Design review of an antibody Fv against the NLRP2 pyrin domain

The target was the pyrin domain of human NACHT, LRR and PYD domains-containing protein 2 (NLRP2).

Target sequence: MVSSAQMGFNLQALLEQLSQDELSKFKYLITTFSLAHELQKIPHKEVDKADGKQLVEILTTHCDSYWVEMASLQVFEKMHRMDLSERAKDEVRE

Starting Fv, with VH and VL each numbered sequentially: VH: QITLKESGPTLVKPTQTLTLTCTVSGFSLTRYVVHWIRQPPGKALEWLGVITRSGNAYYNAAFMSRLTITKDNSKNQVVLTMNNMDPVDTATYYCARDIFLRQGFDYWGQGTLVTVSS VL: DIQMTQSPSSLSASVGDRVTITCKASQDIFKLFAWYQQKPGKAPKLLIYDISKRATGVPDRFSGSGYGTDFTFTISSLQPEDIATYFCQQQYSFPFTFGQGTKLEIK

The predicted pose of the binder on its target:
């Protein structure tokens, strides 16, 4: 099990930039259109009321952080939040 | 200063098991992931698999029945094992570093040619 | 599997020429796309990632464009040291796949 502290960027901080509507869209997309089968198996009710911190914990409990990171960037781009995906890439390069 | 180097046998007989070791320097396997890719002579590169920071391996389905990737973070080593080698598996084998986040493979080993023949 | 089809398979050009190579993905891969240079006997070298971003130390004459399924790699003014084979790659889904390569030669 890999905690959010071992990720290459601070996903919680990026999720906290999302409005509630955007966060709901993120939850839908990351559990529906993911490269990782483990993310698709997460029950909707488990994520429904999660805040950004809780969501990161749920995702990394179910799936290797490598896939959580890759899927998160894909979802940010699908949401037209490329500013967040670019911030994540910049953090990894620091 | 960032390097990857493949080592292991260069000649393997059909049906034997190939074991290659990728030794890395200048970065940590707890932060970066390493992929294995091969290139048959005159042909396109073929992705074989990846081992993640946490040690989970993911494989190209075409090879997964006979392919194992493991690593030892403290030794800076990633090990490829491929069972039941066949002459069609003759190729140059590379290990390569992923920057994360699907930004390509920024550092590659020199590669090692493995010939499978009687 | 996502197939990556490059065109042309080989190309001869003169120093100073503009060179264009194309790559087509069999499905939408968004911007999860890279170009590599491989000189004989050497490992591939990353040139372009995210379709159009140059890797560190890559000269300005190398560029990439496209999105989704159709991608273009351009050398604006060919230099003698650019003799190599060039490969495209997708990193959208497993297995990650490469184009068959375009061999570039100087006339």
């Amino acid at each position: 099990m890999v905690s959010s502290a071992q990720m290459g960027f601070n996903l919680q901080a990026l999720l906290e930039q999302l409005s509630q509507d955007e966060l709901s869209k993120f939850k839908y997309l990351i559990t529906t259109f993911s490269l990782a089968h483990e993310l698709q198996k997460i029950p909707h009710k488990e994520v429904d009321k999660a805040d950004g911190k809780q969501l990161v914990e749920i995702l990394t409990t179910h799936c290797d952080s490598y896939w959580v990171e890759m899927a998160s960037l894909q979802v940010f781009e699908k949401m037209h939040r490329m500013d967040l995906s670019e911030r994540a890439k910049d953090e990894v390069r620091e | 200063q960032i390097t990857l180097k493949e080592s292991g046998p260069t000649l393997v007989k059909p049906t034997q098991t190939l074991t290659l070791t990728c030794t890395v320097s200048g970065f940590s396997l707890t932060r970066y992931v390493v992929h294995w890719i091969r290139q048959p002579p005159g042909k396109a590169l073929e992705w074989l698999g990846v081992i993640t920071r946490s040690g989970n391996a993911y494989y190209n389905a075409a090879f997964m029945s006979r392919l194992t990737i493991t690593k030892d973070n403290s030794k800076n080593q990633v090990v490829l094992t491929m069972n039941n080698m066949d002459p069609v598996d003759t190729a140059t084998y590379y290990c390569a570093r992923d920057i994360f986040l699907r930004q390509g493979f920024d550092y590659w080993g020199q590669g090692t040619l493995v010939t499978v023949s009687s | 599997d996502i197939q990556m089809t490059q065109s042309p398979s080989s190309l001869s050009a003169s120093v100073g020429d503009r060179v264009t190579i194309t790559c087509k993905a069999s499905q939408d891969i968004f911007k999860l796309f890279a170009w590599y240079q491989q000189k004989p006997g050497k490992a591939p070298k990353l040139l372009i990632y995210d379709i159009s971003k140059r890797a560190t130390g890559v000269p300005d004459r190398f560029s990439g464009s496209g999105y989704g399924t159709d991608f273009t790699f351009t050398i604006s003014s060919l230099q003698p040291e650019d003799i190599a084979t060039y490969f495209c790659q997708q990193q959208y889904s497993f297995p990650f796949t490469f184009g068959q390569g375009t061999k570039l030669e100087i006339k």

The structures and binding effects described here, however plausible, were predicted rather than measured.

The first candidate combined VH L101R and VL D50T. VH L101 had nestled among target F9, E69, L73, K89 and V92, while VL D50 formed a salt bridge with target K89 near E86. The pair ranked far worse than the start, and no reliable pose emerged. Burying a charge in a largely hydrophobic pocket and removing a salt bridge were both plausible causes.

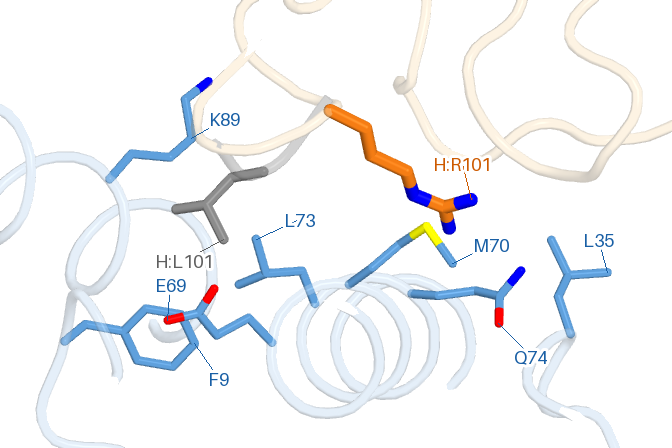
VH L101R near target F9, E69, L73 and K89, with the old side chain gray, the new one orange and target residues blue. In every panel, a dashed line is a polar contact in that particular model; the description keeps to bonds found in a majority of the models.

The second candidate carried VH R53Y, VH Q103K and VL I29V. VH R53 had hydrogen-bonded to target S65 and paired with E69, VH Q103 lay against target K89, and VL I29 had no steady contact. The modelled interface deteriorated sharply, leaving the binding geometry uncertain. Tyrosine could not preserve the salt bridge, and lysine may have repelled target K89.

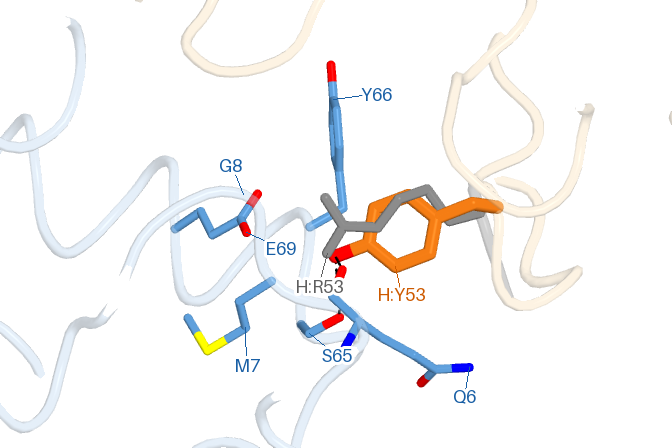
VH R53Y with target S65, Y66 and E69.

VH R53Y was next combined with VH R102S and VL F30D. The original residues had touched target S65 and E69, M70, and K78, respectively. This candidate ranked far worse and could not be placed with confidence. Two such results with R53Y suggested that the arginine mattered, although it was never changed alone.

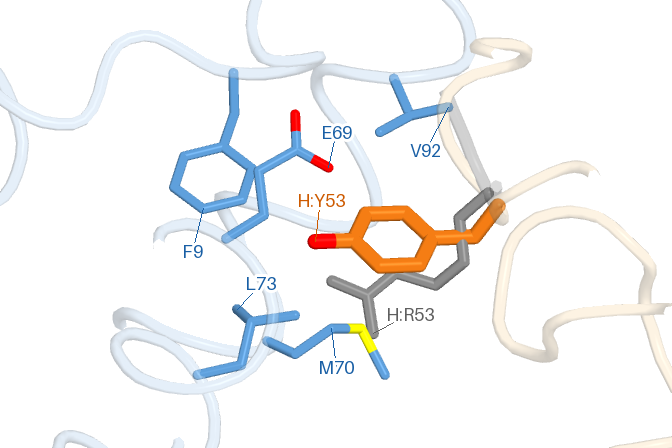
VH R53Y with target F9, E69 and M70, the old binder overlaid on the new pose.

VH T52H and Y58M altered a threonine that hydrogen-bonded to target D64 and touched Y66, and a tyrosine that lay against target W67 and hydrogen-bonded to it. The result ranked far worse, with no dependable pose. Histidine may have fitted poorly, or methionine may have been an inadequate replacement for the ring and hydroxyl.

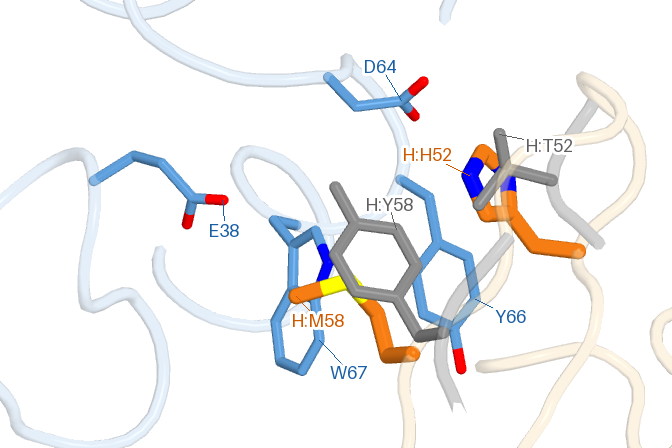
VH T52H and Y58M with target D64, Y66 and W67.

Another candidate joined VH T52L, R102S and Q103R, at positions that had contacted target D64 and Y66, M70, and K89, respectively. Its rank was essentially unchanged, so the start remained the working design. Leucine kept the packing without the hydrogen bond, and serine only grazed the target. VH R103 bonded to the backbone of target K89 and paired with D90, but repulsion from nearby R93 may have offset those gains.

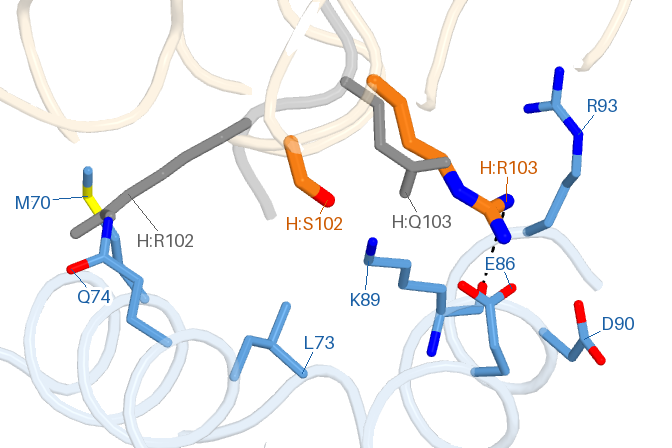
VH Q103R and R102S with target M70, K89, D90 and R93.

VH Y58I, F100W and L101R changed the residues meeting target W67, V92 and the pocket around F9 and L73. The modelled interface deteriorated severely, and no trustworthy pose remained. Arginine in the pocket was again a suspect, though the lost tyrosine or bulkier tryptophan could also have contributed.

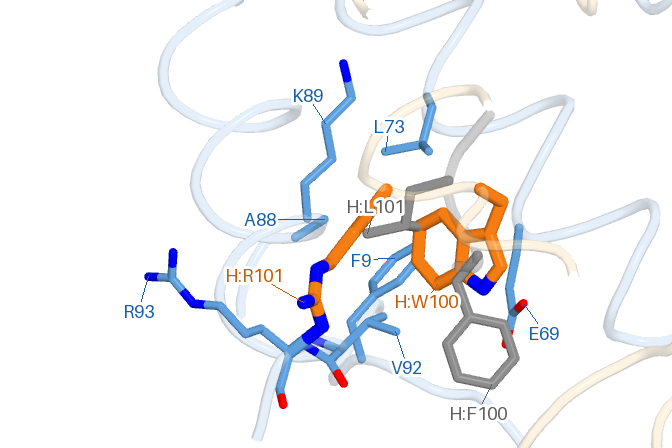
VH L101R and F100W with target F9, L73, K89 and V92, the old binder overlaid on the new pose.

VH T52L and R102S, at the contacts with target D64, Y66 and M70, were then tried with VH I99S, whose isoleucine had only brushed target V92. The candidate ranked level with the start and was set aside. VH S99 made no lasting contact. New packing against target Y66 and Q74 may have been balanced by the loss of the VH Y58 hydrogen bond to target W67 and the VH L101 contact with target L73.

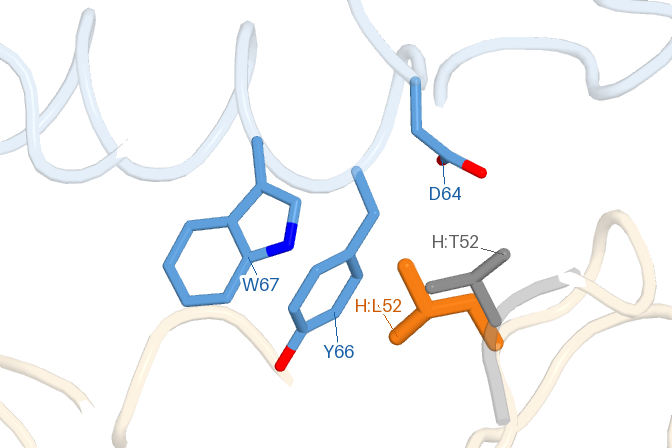
VH T52L with target D64, Y66 and W67.

VH T52L and R102S were also tested by themselves, replacing the threonine beside target D64 and Y66 and the arginine against M70. The modelled interface improved slightly, and this became the working design. Leucine retained both packing partners, while serine scarcely reached target M70. VH L101 now met M70, VH F100 met target Y66, and VL L32 met target Q74, perhaps because the smaller serine let them settle closer. By comparison, adding VH Q103R or I99S had apparently carried a small cost.

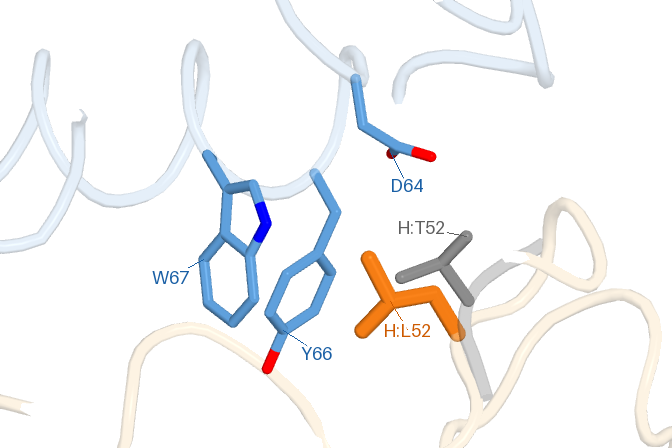
VH T52L beside target D64, Y66 and W67.

On that background came VH D98E, I99L and F105L. Of the old residues, only D98 had a steady contact, a hydrogen bond to target Y66. The trio ranked slightly better and was carried forward. Glutamate kept the bond and also rested against Y66, which VH F100 no longer touched. Its extra reach may have helped, but the two leucines, neither in steady contact, could have reshaped the loop.

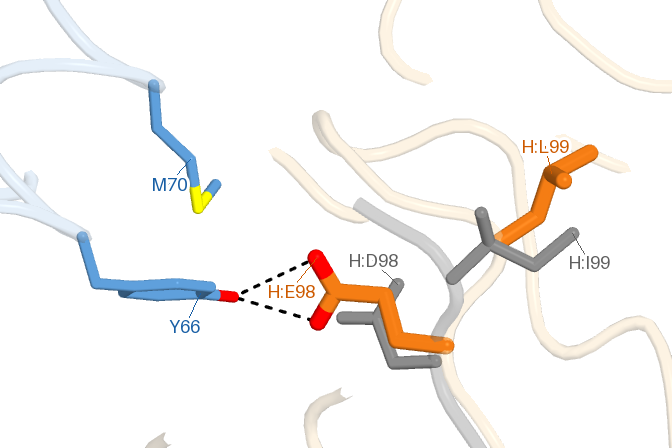
VH D98E and I99L with target Y66 and M70.

VL I29V and F30D replaced an isoleucine without a stable partner and a phenylalanine lying against target K78. The ranking hardly moved, and the pair was not kept. VL D30 sat near the like-charged target E77, a possible penalty offset by new contacts from VH R53, S54 and N56 to target Q6 and V2.

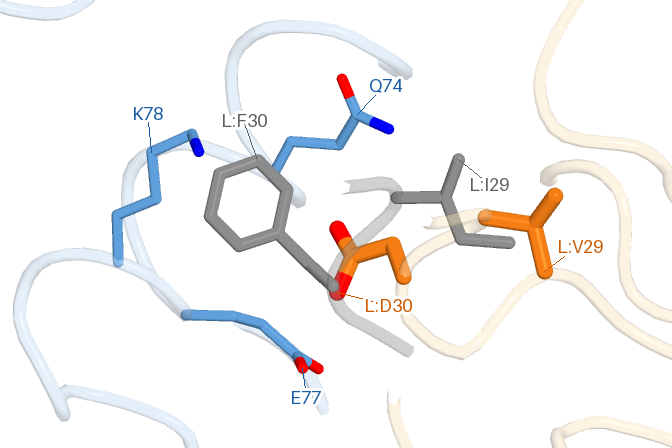
VL F30D and I29V with target Q74, E77 and K78.

VL F30D was then paired with VL Q91G, removing the ring against target K78 and a glutamine that skimmed target M70. The modelled interface improved, and both entered the working design. VL D30 again lay near target E77 and glycine made no steady contact, but VH L99 reached target R93, and VH F100 gained a backbone hydrogen bond to R93 and contact with target G8. Comparison with the preceding candidate pointed tentatively to Q91G, which may have given the VH loop room to shift.

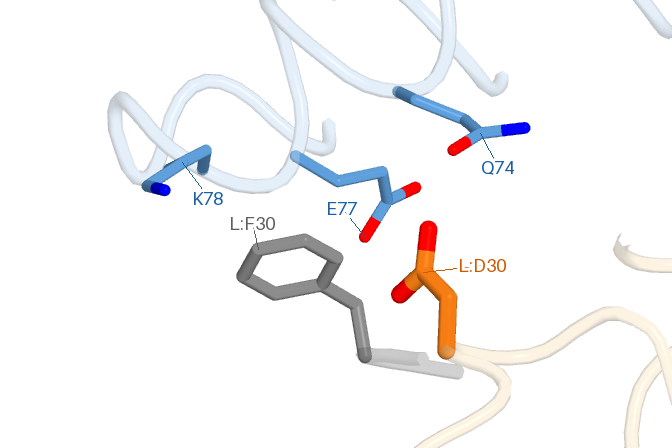
VL F30D with target Q74, E77 and K78.

VH E98D and L99E changed the glutamate bonded to target Y66 and the leucine resting on target R93. This candidate ranked far worse than the working design. Aspartate kept the hydrogen bond and VH E99 formed a salt bridge with R93, but the pose shifted. VH F100 lost its backbone bond, and VH L101 lost target F9 and A88. The new charge pair apparently could not compensate for poorer seating in the pocket.

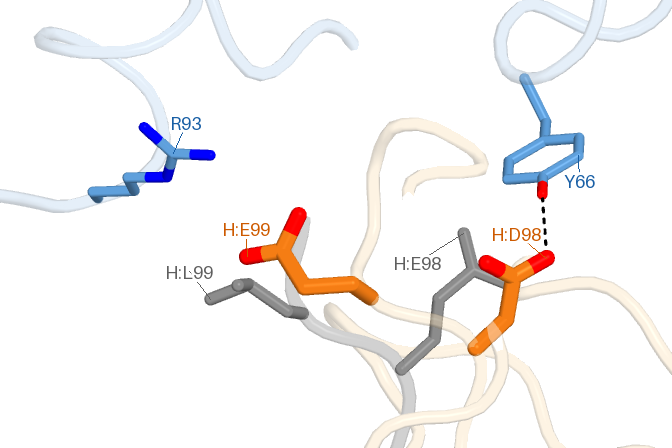
VH E98D and L99E with target Y66 and R93.

VH E98D was also combined with VH F100P and Q103R. E98 and Q103 had both hydrogen-bonded to target Y66, Q103 also touched target M70, and F100 had contacted target G8, E69, V92 and R93. The combination ranked better and became the working design. VH D98 held Y66, P100 kept only V92, and R103 lay along M70. VH L101 regained target E69, while VL D30 was no longer close to target E77. Proline may have stiffened the loop favorably, although its contribution was not isolated.

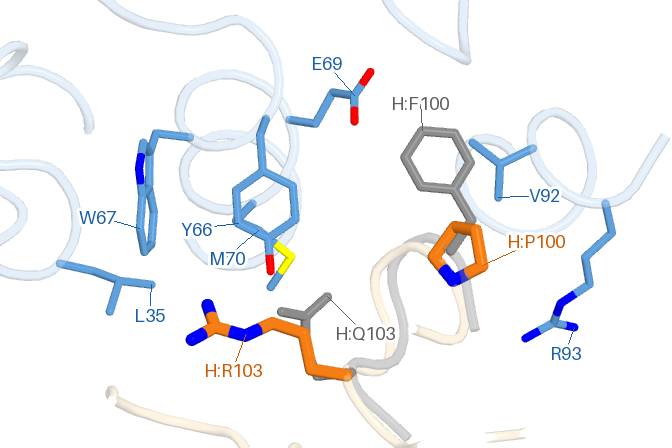
VH F100P and Q103R with target Y66, M70, V92 and R93.

The next candidate carried VH L52I, VH R103F and VL K31R. The old residues had touched target Y66, M70 and, faintly, E77 and M82. The modelled interface deteriorated, and the substitutions were dropped. Isoleucine reached target D64, Y66 and W67, but phenylalanine found no steady partner and VL R31 made only glancing contacts. Lost packing against target M70 and V92 may have outweighed the gains.

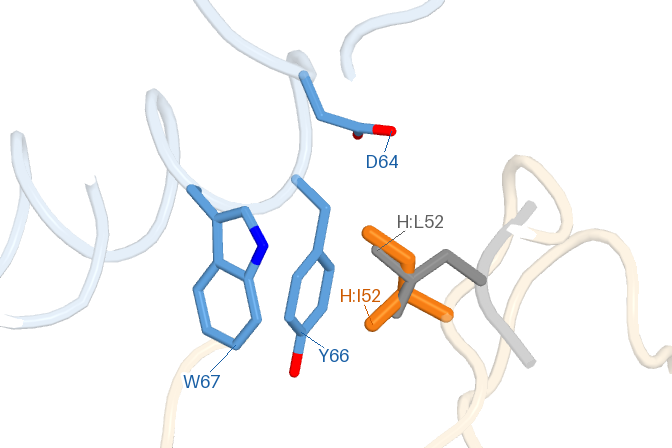
VH L52I with target D64, Y66 and W67.

VH P100F and VL K31N replaced the proline on target V92 and the lysine at the edge of target E77 and M82. The pair ranked worse. Phenylalanine contacted target K89, V92 and R93, and asparagine hydrogen-bonded to target Q74 and E77, yet VH L101 lost target F9, A88 and K89. Once more, added contacts seemed to come at the pocket's expense.

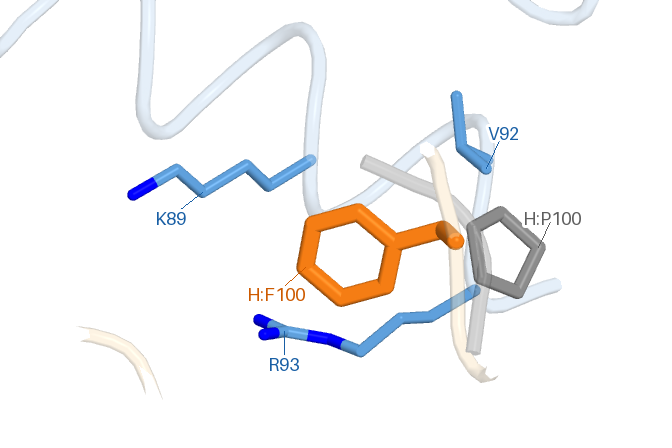
VH P100F with target K89, V92 and R93.

The best design overall was the one produced by VH E98D, F100P and Q103R. It ranked far better than the start and had a confidently predicted interface. It carried VH T52L, I99L, F100P, R102S, Q103R and F105L, plus VL F30D and Q91G, with VH D98 restored.

Final sequence: VH: QITLKESGPTLVKPTQTLTLTCTVSGFSLTRYVVHWIRQPPGKALEWLGVILRSGNAYYNAAFMSRLTITKDNSKNQVVLTMNNMDPVDTATYYCARDLPLSRGLDYWGQGTLVTVSS VL: DIQMTQSPSSLSASVGDRVTITCKASQDIDKLFAWYQQKPGKAPKLLIYDISKRATGVPDRFSGSGYGTDFTFTISSLQPEDIATYFCQQGYSFPFTFGQGTKLEIK

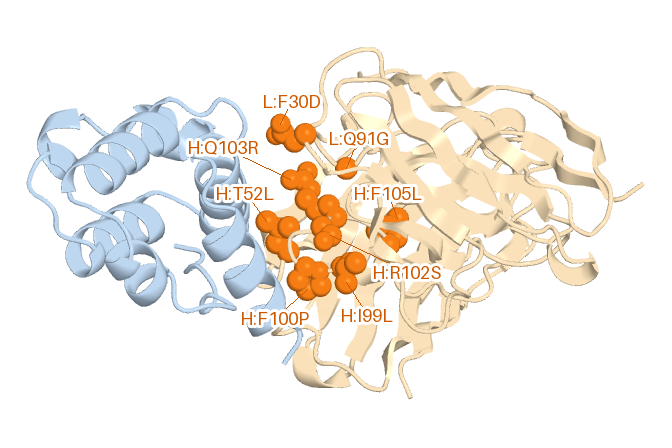
The whole final complex, with the target pale blue, the binder pale orange and side chains that differ from the start as orange spheres.

The predictions favored a hydrophobic anchor, leucine at VH 101, seated among target F9, E69, L73, A88, K89 and V92. Around it they favored proline at VH 100, a small residue at VH 102, arginine at VH 103 against target M70, and glycine at VL 91, though each arose only in combination. Target D64 to W67 was best served by hydrogen bonds from VH R53, S54, N56, Y58 and D98, with nonpolar packing from VH V33, VH L52 and VL F94. Complementary charges paired VH R53 with target E69, VL D50 with target K89, and VL K53 with target E86, while VL Y49 held target R93. The predictions disfavored combinations that put arginine at VH 101 or glutamate at VH 99, replaced VH R53 or Y58, or gained peripheral contacts while loosening the leucine anchor.